The target is a bacterial glycosyl hydrolase family 59 C-terminal lectin domain-containing protein.

Target sequence: MLRAALAAAALACAGLSASTAGEAVMIAIDRMSIGSPPAGFTFARTGSGAEGDWIVVADPTTKAGRAIEQRSADRTDYRFPLAIHENFSAKDLVMQIRFKPVAGRIDQAGGIVVRLADPDNHYVARANALEHNVRFYRVVAGRRQQLGTSNIRVTSNEWHILALRAEGDRFTVSYDGAALFEVKDDTFSDAGGVALWTKADSVTRFDQVTITALP

Starting minibinder: TQKERNNATDNALQDAVEALDYTIYELKKGGLGDDPPIIVRLHALYDKHQAEHKRVDDDERAREMDAA

Co-folded model of the target and the binder:
């Protein structure tokens, strides 16, 4: 039993060793059905207007040939569609997305939500291709307050990487492999959910969505 | 520097646009519809600002393509 467990653990040990070392969990978009809502997410919205239209699309520029797309171009002011990852809660984590701003006249934004208590109470980091910035906010009772910003070129119809590290009351926002800024805030100190985020009429694609819970 | 001044001006404009977005939302919650003159004017300012940013971005891409 121990020798068989060690042999199976040796072949599975690459997987077991990775999981004991804080392995990132990648959302399995390659197993999702094109033309359907992304499995493992529920949908909500901050502010007003329609909820998002979240769908798995074919995209040959991705490794899996697929992406999650929010495609509702509802122009309602103060509208922030959310795709909330089910059955997940963490306080300290790194979440990373690869995202492509495909369209939008008011906004071309994609983002990461962490410590989601509900759609009106969370943190969000996002990049916007019309504003050419990356910003970090807290959302309290639906009201968004900016906590950090960095002006950086965000090009339309290209893939970019956005990452948010939450550790205690410290939040680090990274973009295309570079740390942009760190902020300190203690408004949401409890574990909460994570989500994908868009604003207004943004049509945004996401792939390579990873979540790493920190010890 | 001139880049720092340009960034500060752009940040101020984008901050104002974010405040207008929230203000429009609160006004509509308070009972305003989609067509009051103030709402129409605020949307026109959004469109004008976004069109200018797009124009500058398109010009930069055209210069980059010509340089390549």
């Amino acid at each position: 039993m121990l020798r068989a467990a060690l042999a199976a653990a040796a072949l599975a040990c690459a997987g077991l060793s990775a999981s004991t070392a804080g392995e990132a969990v990648m959302i399995a978009i390659d197993r999702m059905s094109i033309g359907s809502p992304p499995a493992g997410f529920t949908f909500a919205r901050t502010g007003s207007g329609a909820e998002g239209d979240w769908i798995v699309v074919a995209d040959p520029t991705t490794k899996a040939g697929r992406a999650i797309e929010q495609r509702s171009a509802d122009r309602t002011d103060y509208r922030f569609p959310l795709a909330i990852h089910e059955n997940f809660s963490a306080k300290d984590l790194v979440m990373q997305i690869r995202f492509k701003p495909v369209a939008g006249r008011i906004d071309q934004a994609g983002g990461i939500v962490v410590r989601l208590a509900d759609p009106d109470n969370h943190y969000v980091a996002r990049a916007n291709a019309l504003e050419h910035n990356v910003r970090f906010y807290r959302v309290v009772a639906g009201r968004r307050q900016q906590l950090g910003t960095s002006n950086i070129r965000v090009t339309s119809n290209e893939w970019h990487i956005l990452a948010l590290r939450a550790e205690g009351d410290r939040f680090t926002v990274s973009y295309d492999g570079a740390a942009l800024f760190e902020v300190k805030d203690d408004t949401f100190s409890d574990a909460g959910g994570v989500a994908l985020w868009t604003k207004a009429d943004s049509v945004t694609r996401f792939d390579q969505v990873t979540i790493t819970a920190l010890p | 520097t001139q880049k720092e001044r340009n960034n500060a001006t752009d940040n101020a404009l984008q901050d104002a646009v974010e405040a207008l977005d929230y203000t429009i939302y609160e006004l509509k919650k308070g009972g305003l519809g989609d067509d009051p003159p103030i709402i129409v004017r605020l949307h026109a300012l959004y469109d004008k600002h976004q069109a200018e940013h797009k124009r500058v971005d398109d010009d930069e891409r055209a210069r980059e393509m010509d340089a390549a």

Every structure and every effect on binding described here is predicted by computation, not measured.

The first mutant carries Y22M in the binder's first helix, where the tyrosine rests against target Y78 and R143. It scores below the starting design, which remains the incumbent. No reliable pose emerges for the methionine version. A flexible side chain is probably a poor substitute for a flat ring against an aromatic residue and an arginine.

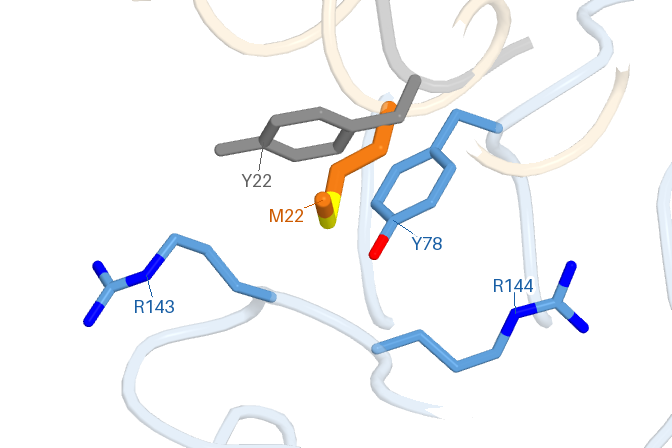
Y22M is shown with the old side chain in gray, the new one in orange, and target Y78, R143 and R144 in blue. Only one of the repeated predictions is pictured each time, with dashes for its possible hydrogen bonds; some don't hold up in repeat predictions, and the text doesn't count them.

Q50R, in the second helix, replaces a glutamine that hydrogen bonds to the backbone of target I106 and touches target L130. The mutant outperforms the start in silico and becomes the incumbent. Arginine bonds to the backbone of both R105 and I106 in this target loop and lies against I106, so its reach and extra hydrogen-bond donors likely help. Elsewhere, binder N7 gains a hydrogen bond to target N151, and binder D57 loses its salt bridge to target R153.

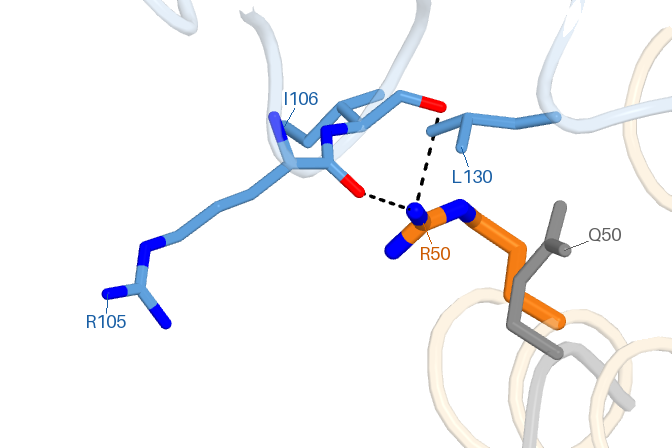
Q50R is shown near target R105, I106 and L130, with the old binder laid onto the new pose.

Y25T changes a first-helix tyrosine that nestles against target loop residues G47, S48 and Y78. The result scores far below the incumbent, and its placement on the target is uncertain. Threonine is presumably too short to span these loops, and its branched side chain is also less suited to a helix.

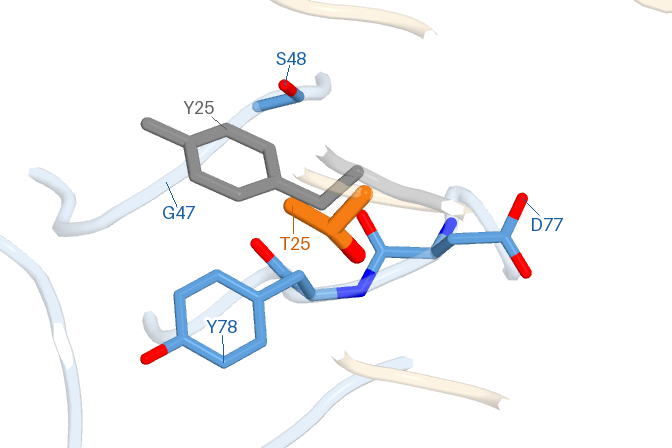
Y25T is shown near target G47, S48, D77 and Y78, with the mutant laid onto the earlier design's pose.

Y22V and R61L come as a pair. Binder Y22 contacts target Y78 and R143, while binder R61, in the second helix, sits near the like charge of target R153. This mutant underperforms badly in silico and yields no dependable pose. Losing the ring at position 22 is a plausible cause, given Y22M, but the two swaps cannot be separated.

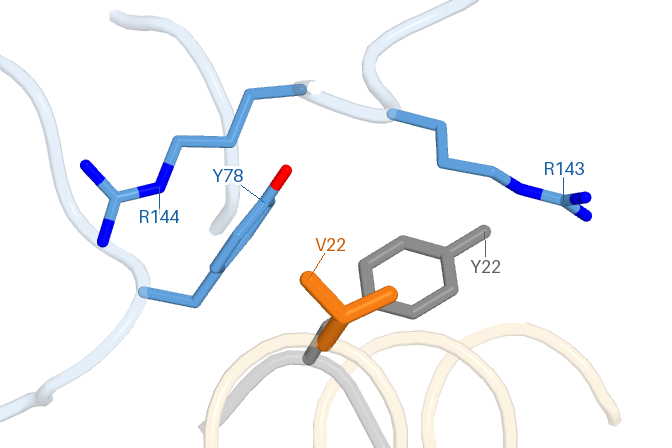
Y22V is shown beside target Y78, R143 and R144.

I24L shifts the branch point of a first-helix side chain that leans on target D77. It scores far below the incumbent. The leucine makes no lasting contact with the target, and binder E18 loses a salt bridge to target R144. The drop may reflect those lost contacts in this model more than the chemistry of leucine itself.

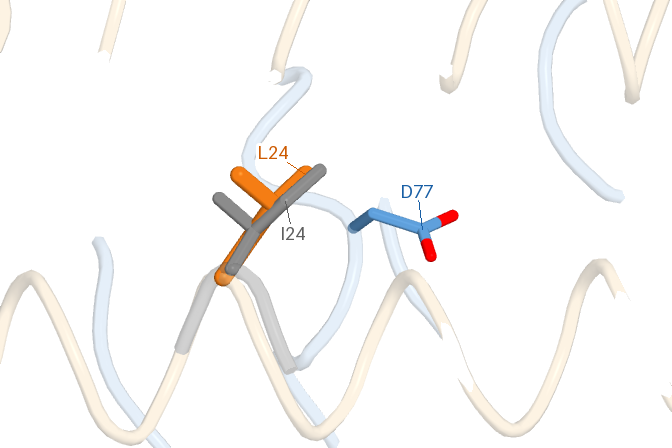
I24L is shown beside target D77.

The next mutant combines E18D and R50E. Binder E18, in the first helix, forms salt bridges with target R126, R135 and R144, touches and hydrogen bonds to target Y137, and lies near the like charge of target E131. Binder R50 holds the backbone of target R105 and I106. Together the swaps underperform the incumbent in silico. D18 keeps the R135 and R144 bridges but loses R126 and Y137, E50 only grazes I106, and binder D21 settles against target D77 while losing its bridge to target K199. Either swap could be responsible, since aspartate has less reach and glutamate cannot donate hydrogen bonds as arginine does.

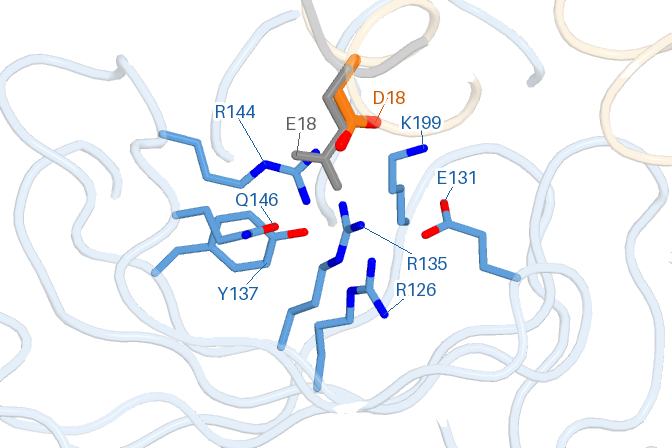
E18D is shown among target R126, E131, R135, Y137 and R144.

N11Q and D15Y alter neighboring turns of the first helix. Binder N11 hydrogen bonds to target N151, and binder D15 pairs with target R135 and bonds to target Q146. The mutant scores far below the incumbent. Q11 merely brushes target R135, Q146 and T149, Y15 finds no stable partner, and binder E18 loses its bridge to target R126, although binder Q14 now touches R135. Removing an acid from this arginine-rich surface is likely costly, but neither swap is isolated.

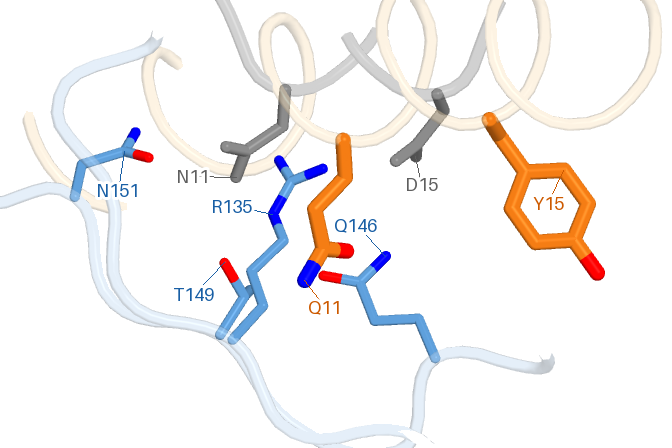
N11Q and D15Y are shown with target R135, Q146, T149 and N151.

P36H replaces a proline in the binder's loop that has no consistent contact with the target. This mutant scores above the incumbent and takes its place, carrying Q50R with it. The histidine does not engage the target either, so the contacts do not explain the gain.

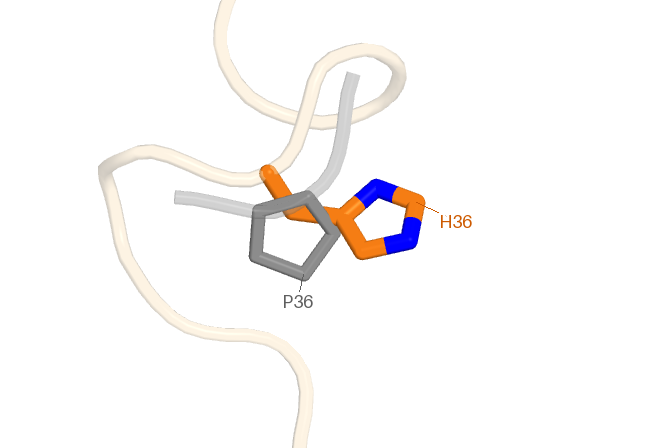
P36H is shown with no target residue close enough to be drawn.

N11Y puts an aromatic ring in place of the asparagine that bonds to target N151. In silico, it underperforms the incumbent. The tyrosine lies against target T149 and the N151 bond is gone, which suggests that a short polar side chain suits these target strands better than added bulk.

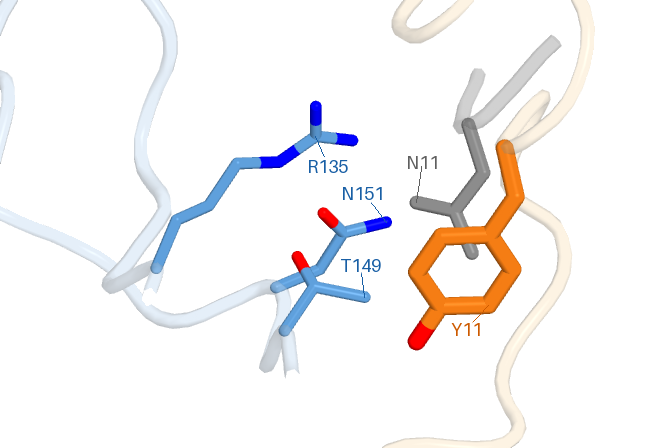
N11Y is shown near target R135, T149 and N151.

R61H swaps an arginine that, in the current incumbent, hydrogen bonds to target H132. The mutant scores about level and is not kept. Histidine rests against target R153 instead, apparently trading one modest contact for another.

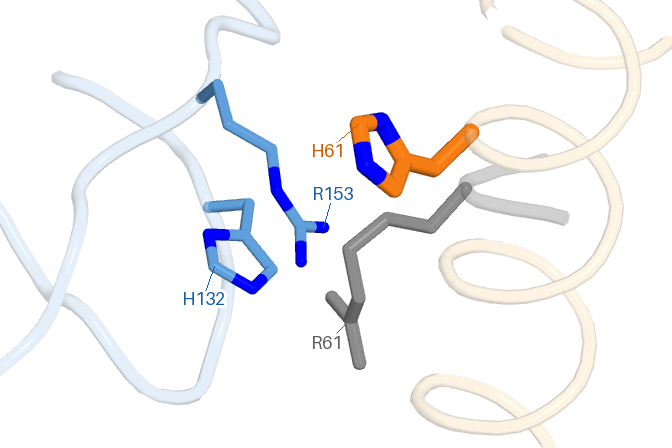
R61H is shown with target H132 and R153.

Y25H places a smaller ring where tyrosine meets target G47, S48 and Y78. It underperforms in silico by a wide margin. Histidine still touches G47 and Y78 and hydrogen bonds to S48, but the contacts around target D77 rearrange: binder I24 and K28 let go of it, while binder D21 and Y46 move against it. The full tyrosine may be needed to seat this end of the helix.

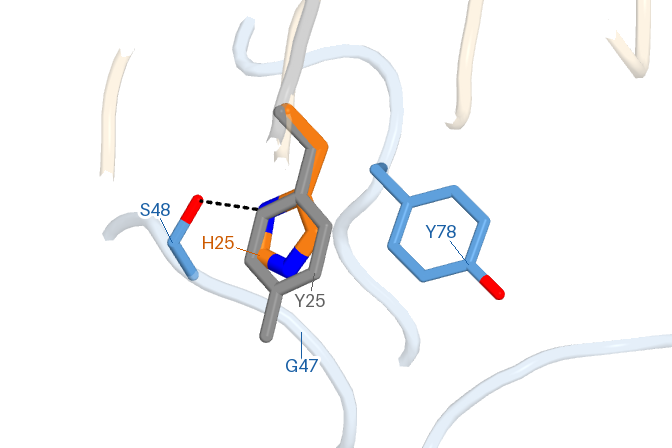
Y25H is shown against target G47, S48 and Y78.

Y22M is now made in the incumbent carrying Q50R and P36H, where the tyrosine still lies on target Y78 and R143. The mutant scores far below that design. Again there is no trustworthy pose to inspect, though the result fits a need for the ring at this position.

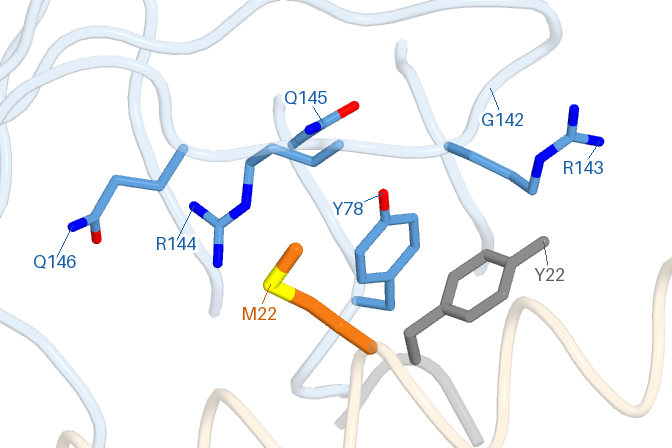
Y22M is shown near target Y78 and the stretch from G142 to Q146.

I24L is also repeated in this background, with the isoleucine touching target D77. It scores about the same as the incumbent, which stays. This time leucine preserves the D77 contact, and binder D34 no longer sits near that like charge. Keeping the contact may explain the contrast with the earlier I24L mutant, but why a background differing only by P36H should allow it is unclear.

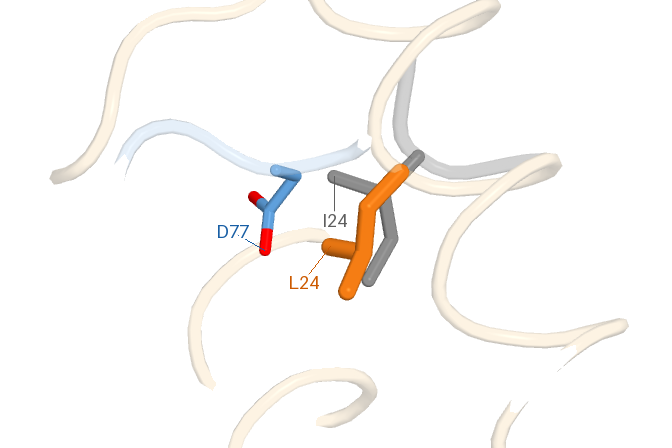
I24L is shown next to target D77.

Y25I sets a branched aliphatic side chain where the tyrosine covers target G47, S48 and Y78. The mutant falls far below the incumbent in silico and cannot be placed on the target with confidence. Hydrophobicity alone does not seem to replace the ring.

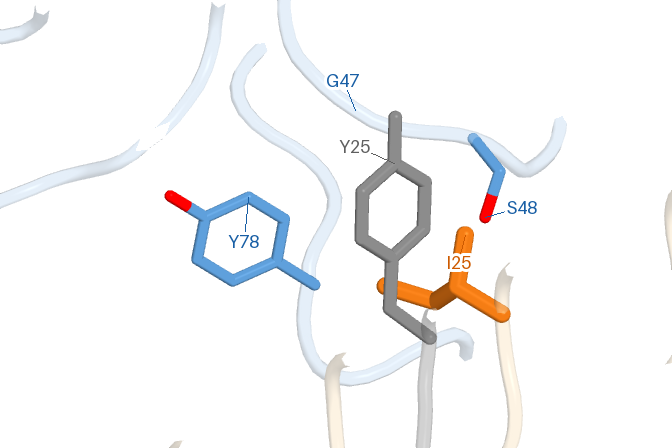
Y25I is shown with target G47, S48 and Y78.

K48E and D57S both lie in the second helix. Binder K48 has no regular partner on the target, and binder D57 only skims target H132. The pair outperforms the incumbent in silico, and both swaps are carried forward. E48 remains free of the target and S57 lightly touches target E131 and H132, while binder Q14 gains a hydrogen bond to E131 and contact with target R135. Removing an acid near E131 may ease repulsion, but the gain cannot be assigned to either swap alone.

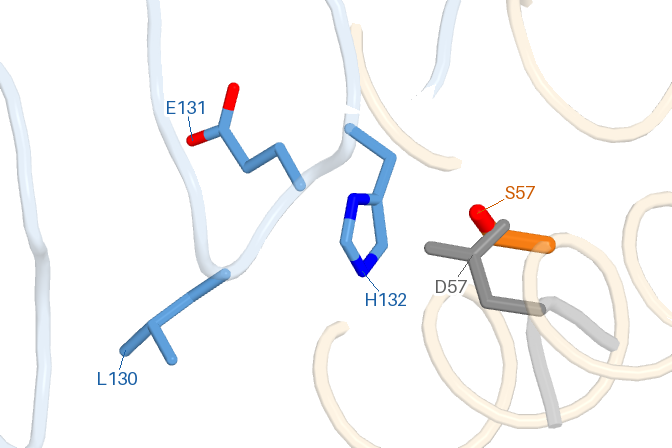
D57S is shown near target L130, E131 and H132.

R61H is applied to this new incumbent, in which the arginine lies alongside target R153. The predicted outcome is essentially unchanged, and arginine stays. Histidine makes the same contact, suggesting that either side chain can serve here.

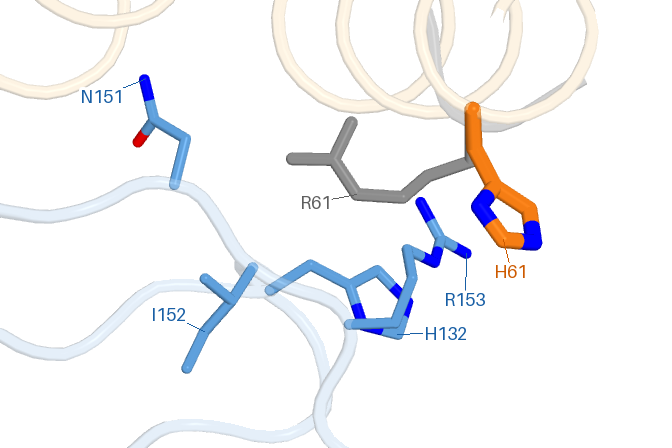
R61H is shown with target H132, N151, I152 and R153.

Y46R replaces a second-helix tyrosine in glancing contact with target I106 and K199. The mutant scores on a par with the incumbent and is not adopted. Arginine forms a salt bridge with target D77, but binder D21 loses its packing and backbone hydrogen bond with target Y78 as it moves away from D77. The gains and losses may cancel.

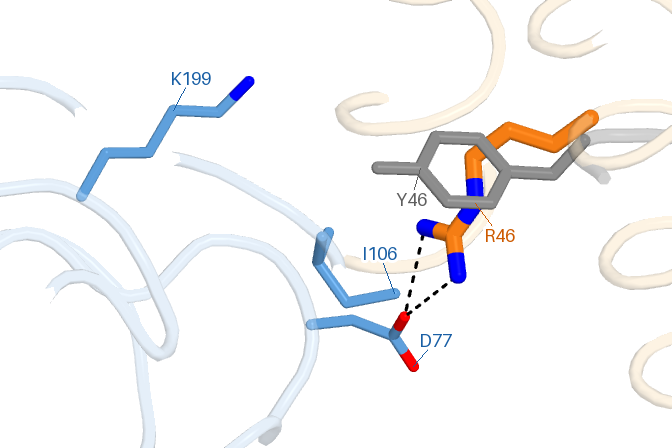
Y46R is shown among target D77, I106 and K199.

Y25L substitutes leucine for the tyrosine spanning target G47, S48 and Y78. It scores far below the incumbent. Leucine reaches G47 and S48 but not Y78, and the binder adopts a different pose. As with the other swaps at this position, the likely lesson is that tyrosine's length and flat shape both matter.

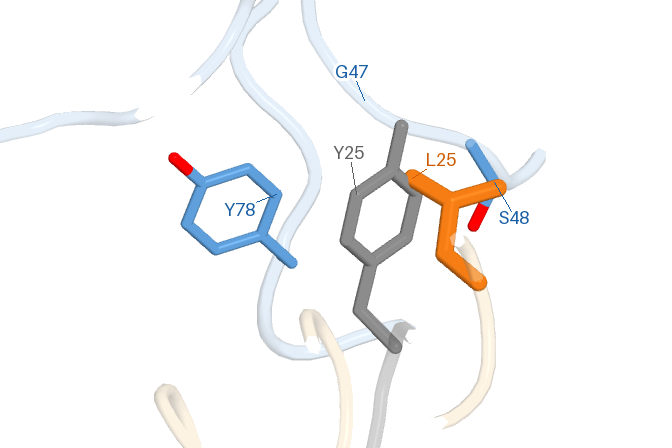
Y25L is shown beside target G47, S48 and Y78.

The best design overall carries P36H, K48E, Q50R and D57S. It scores far above the start, and its interface is predicted with confidence.

Final sequence: TQKERNNATDNALQDAVEALDYTIYELKKGGLGDDHPIIVRLHALYDEHRAEHKRVSDDERAREMDAA

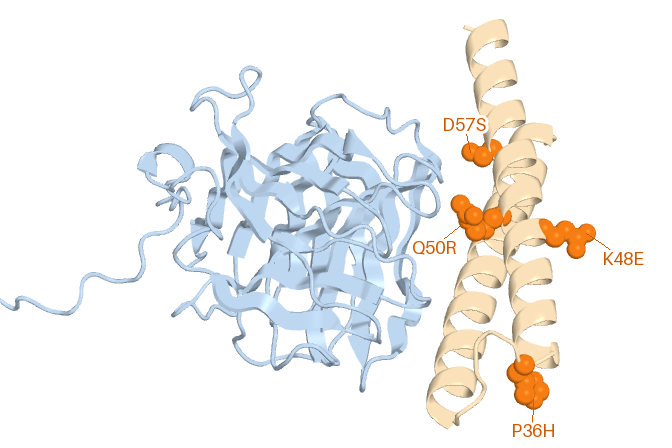
The whole final complex is shown with the target in pale blue, the binder in pale orange, and side chains that differ from the start as orange spheres.

The predictions favor a binder whose first helix carries most of the interface, with a tyrosine at position 22 against target Y78 and R143 and another at 25 across target G47, S48 and Y78. Earlier in that helix they favor acids facing the target's arginines: binder E18 reaching target R126, R135 and Y137, and binder D15 pairing with R135, although each was changed only alongside another swap. A short amide at binder position 11 suits target N151. Target D77 is met by binder I24, K28 and H43, of which only I24 was varied, and isoleucine is the safer choice there.

On the second helix, the predictions favor arginine at position 50, a long hydrogen-bond donor for the backbone of target R105 and I106. Binder position 46 accepts tyrosine or arginine, and 61 accepts arginine or histidine. Binder H36 and the E48 and S57 pair are favored too, despite little or no direct contact. The changes to avoid are smaller or aliphatic replacements for Y22 and Y25, bulk at position 11 and, more tentatively, removing the acid at 15, shortening the one at 18 or placing one at 50.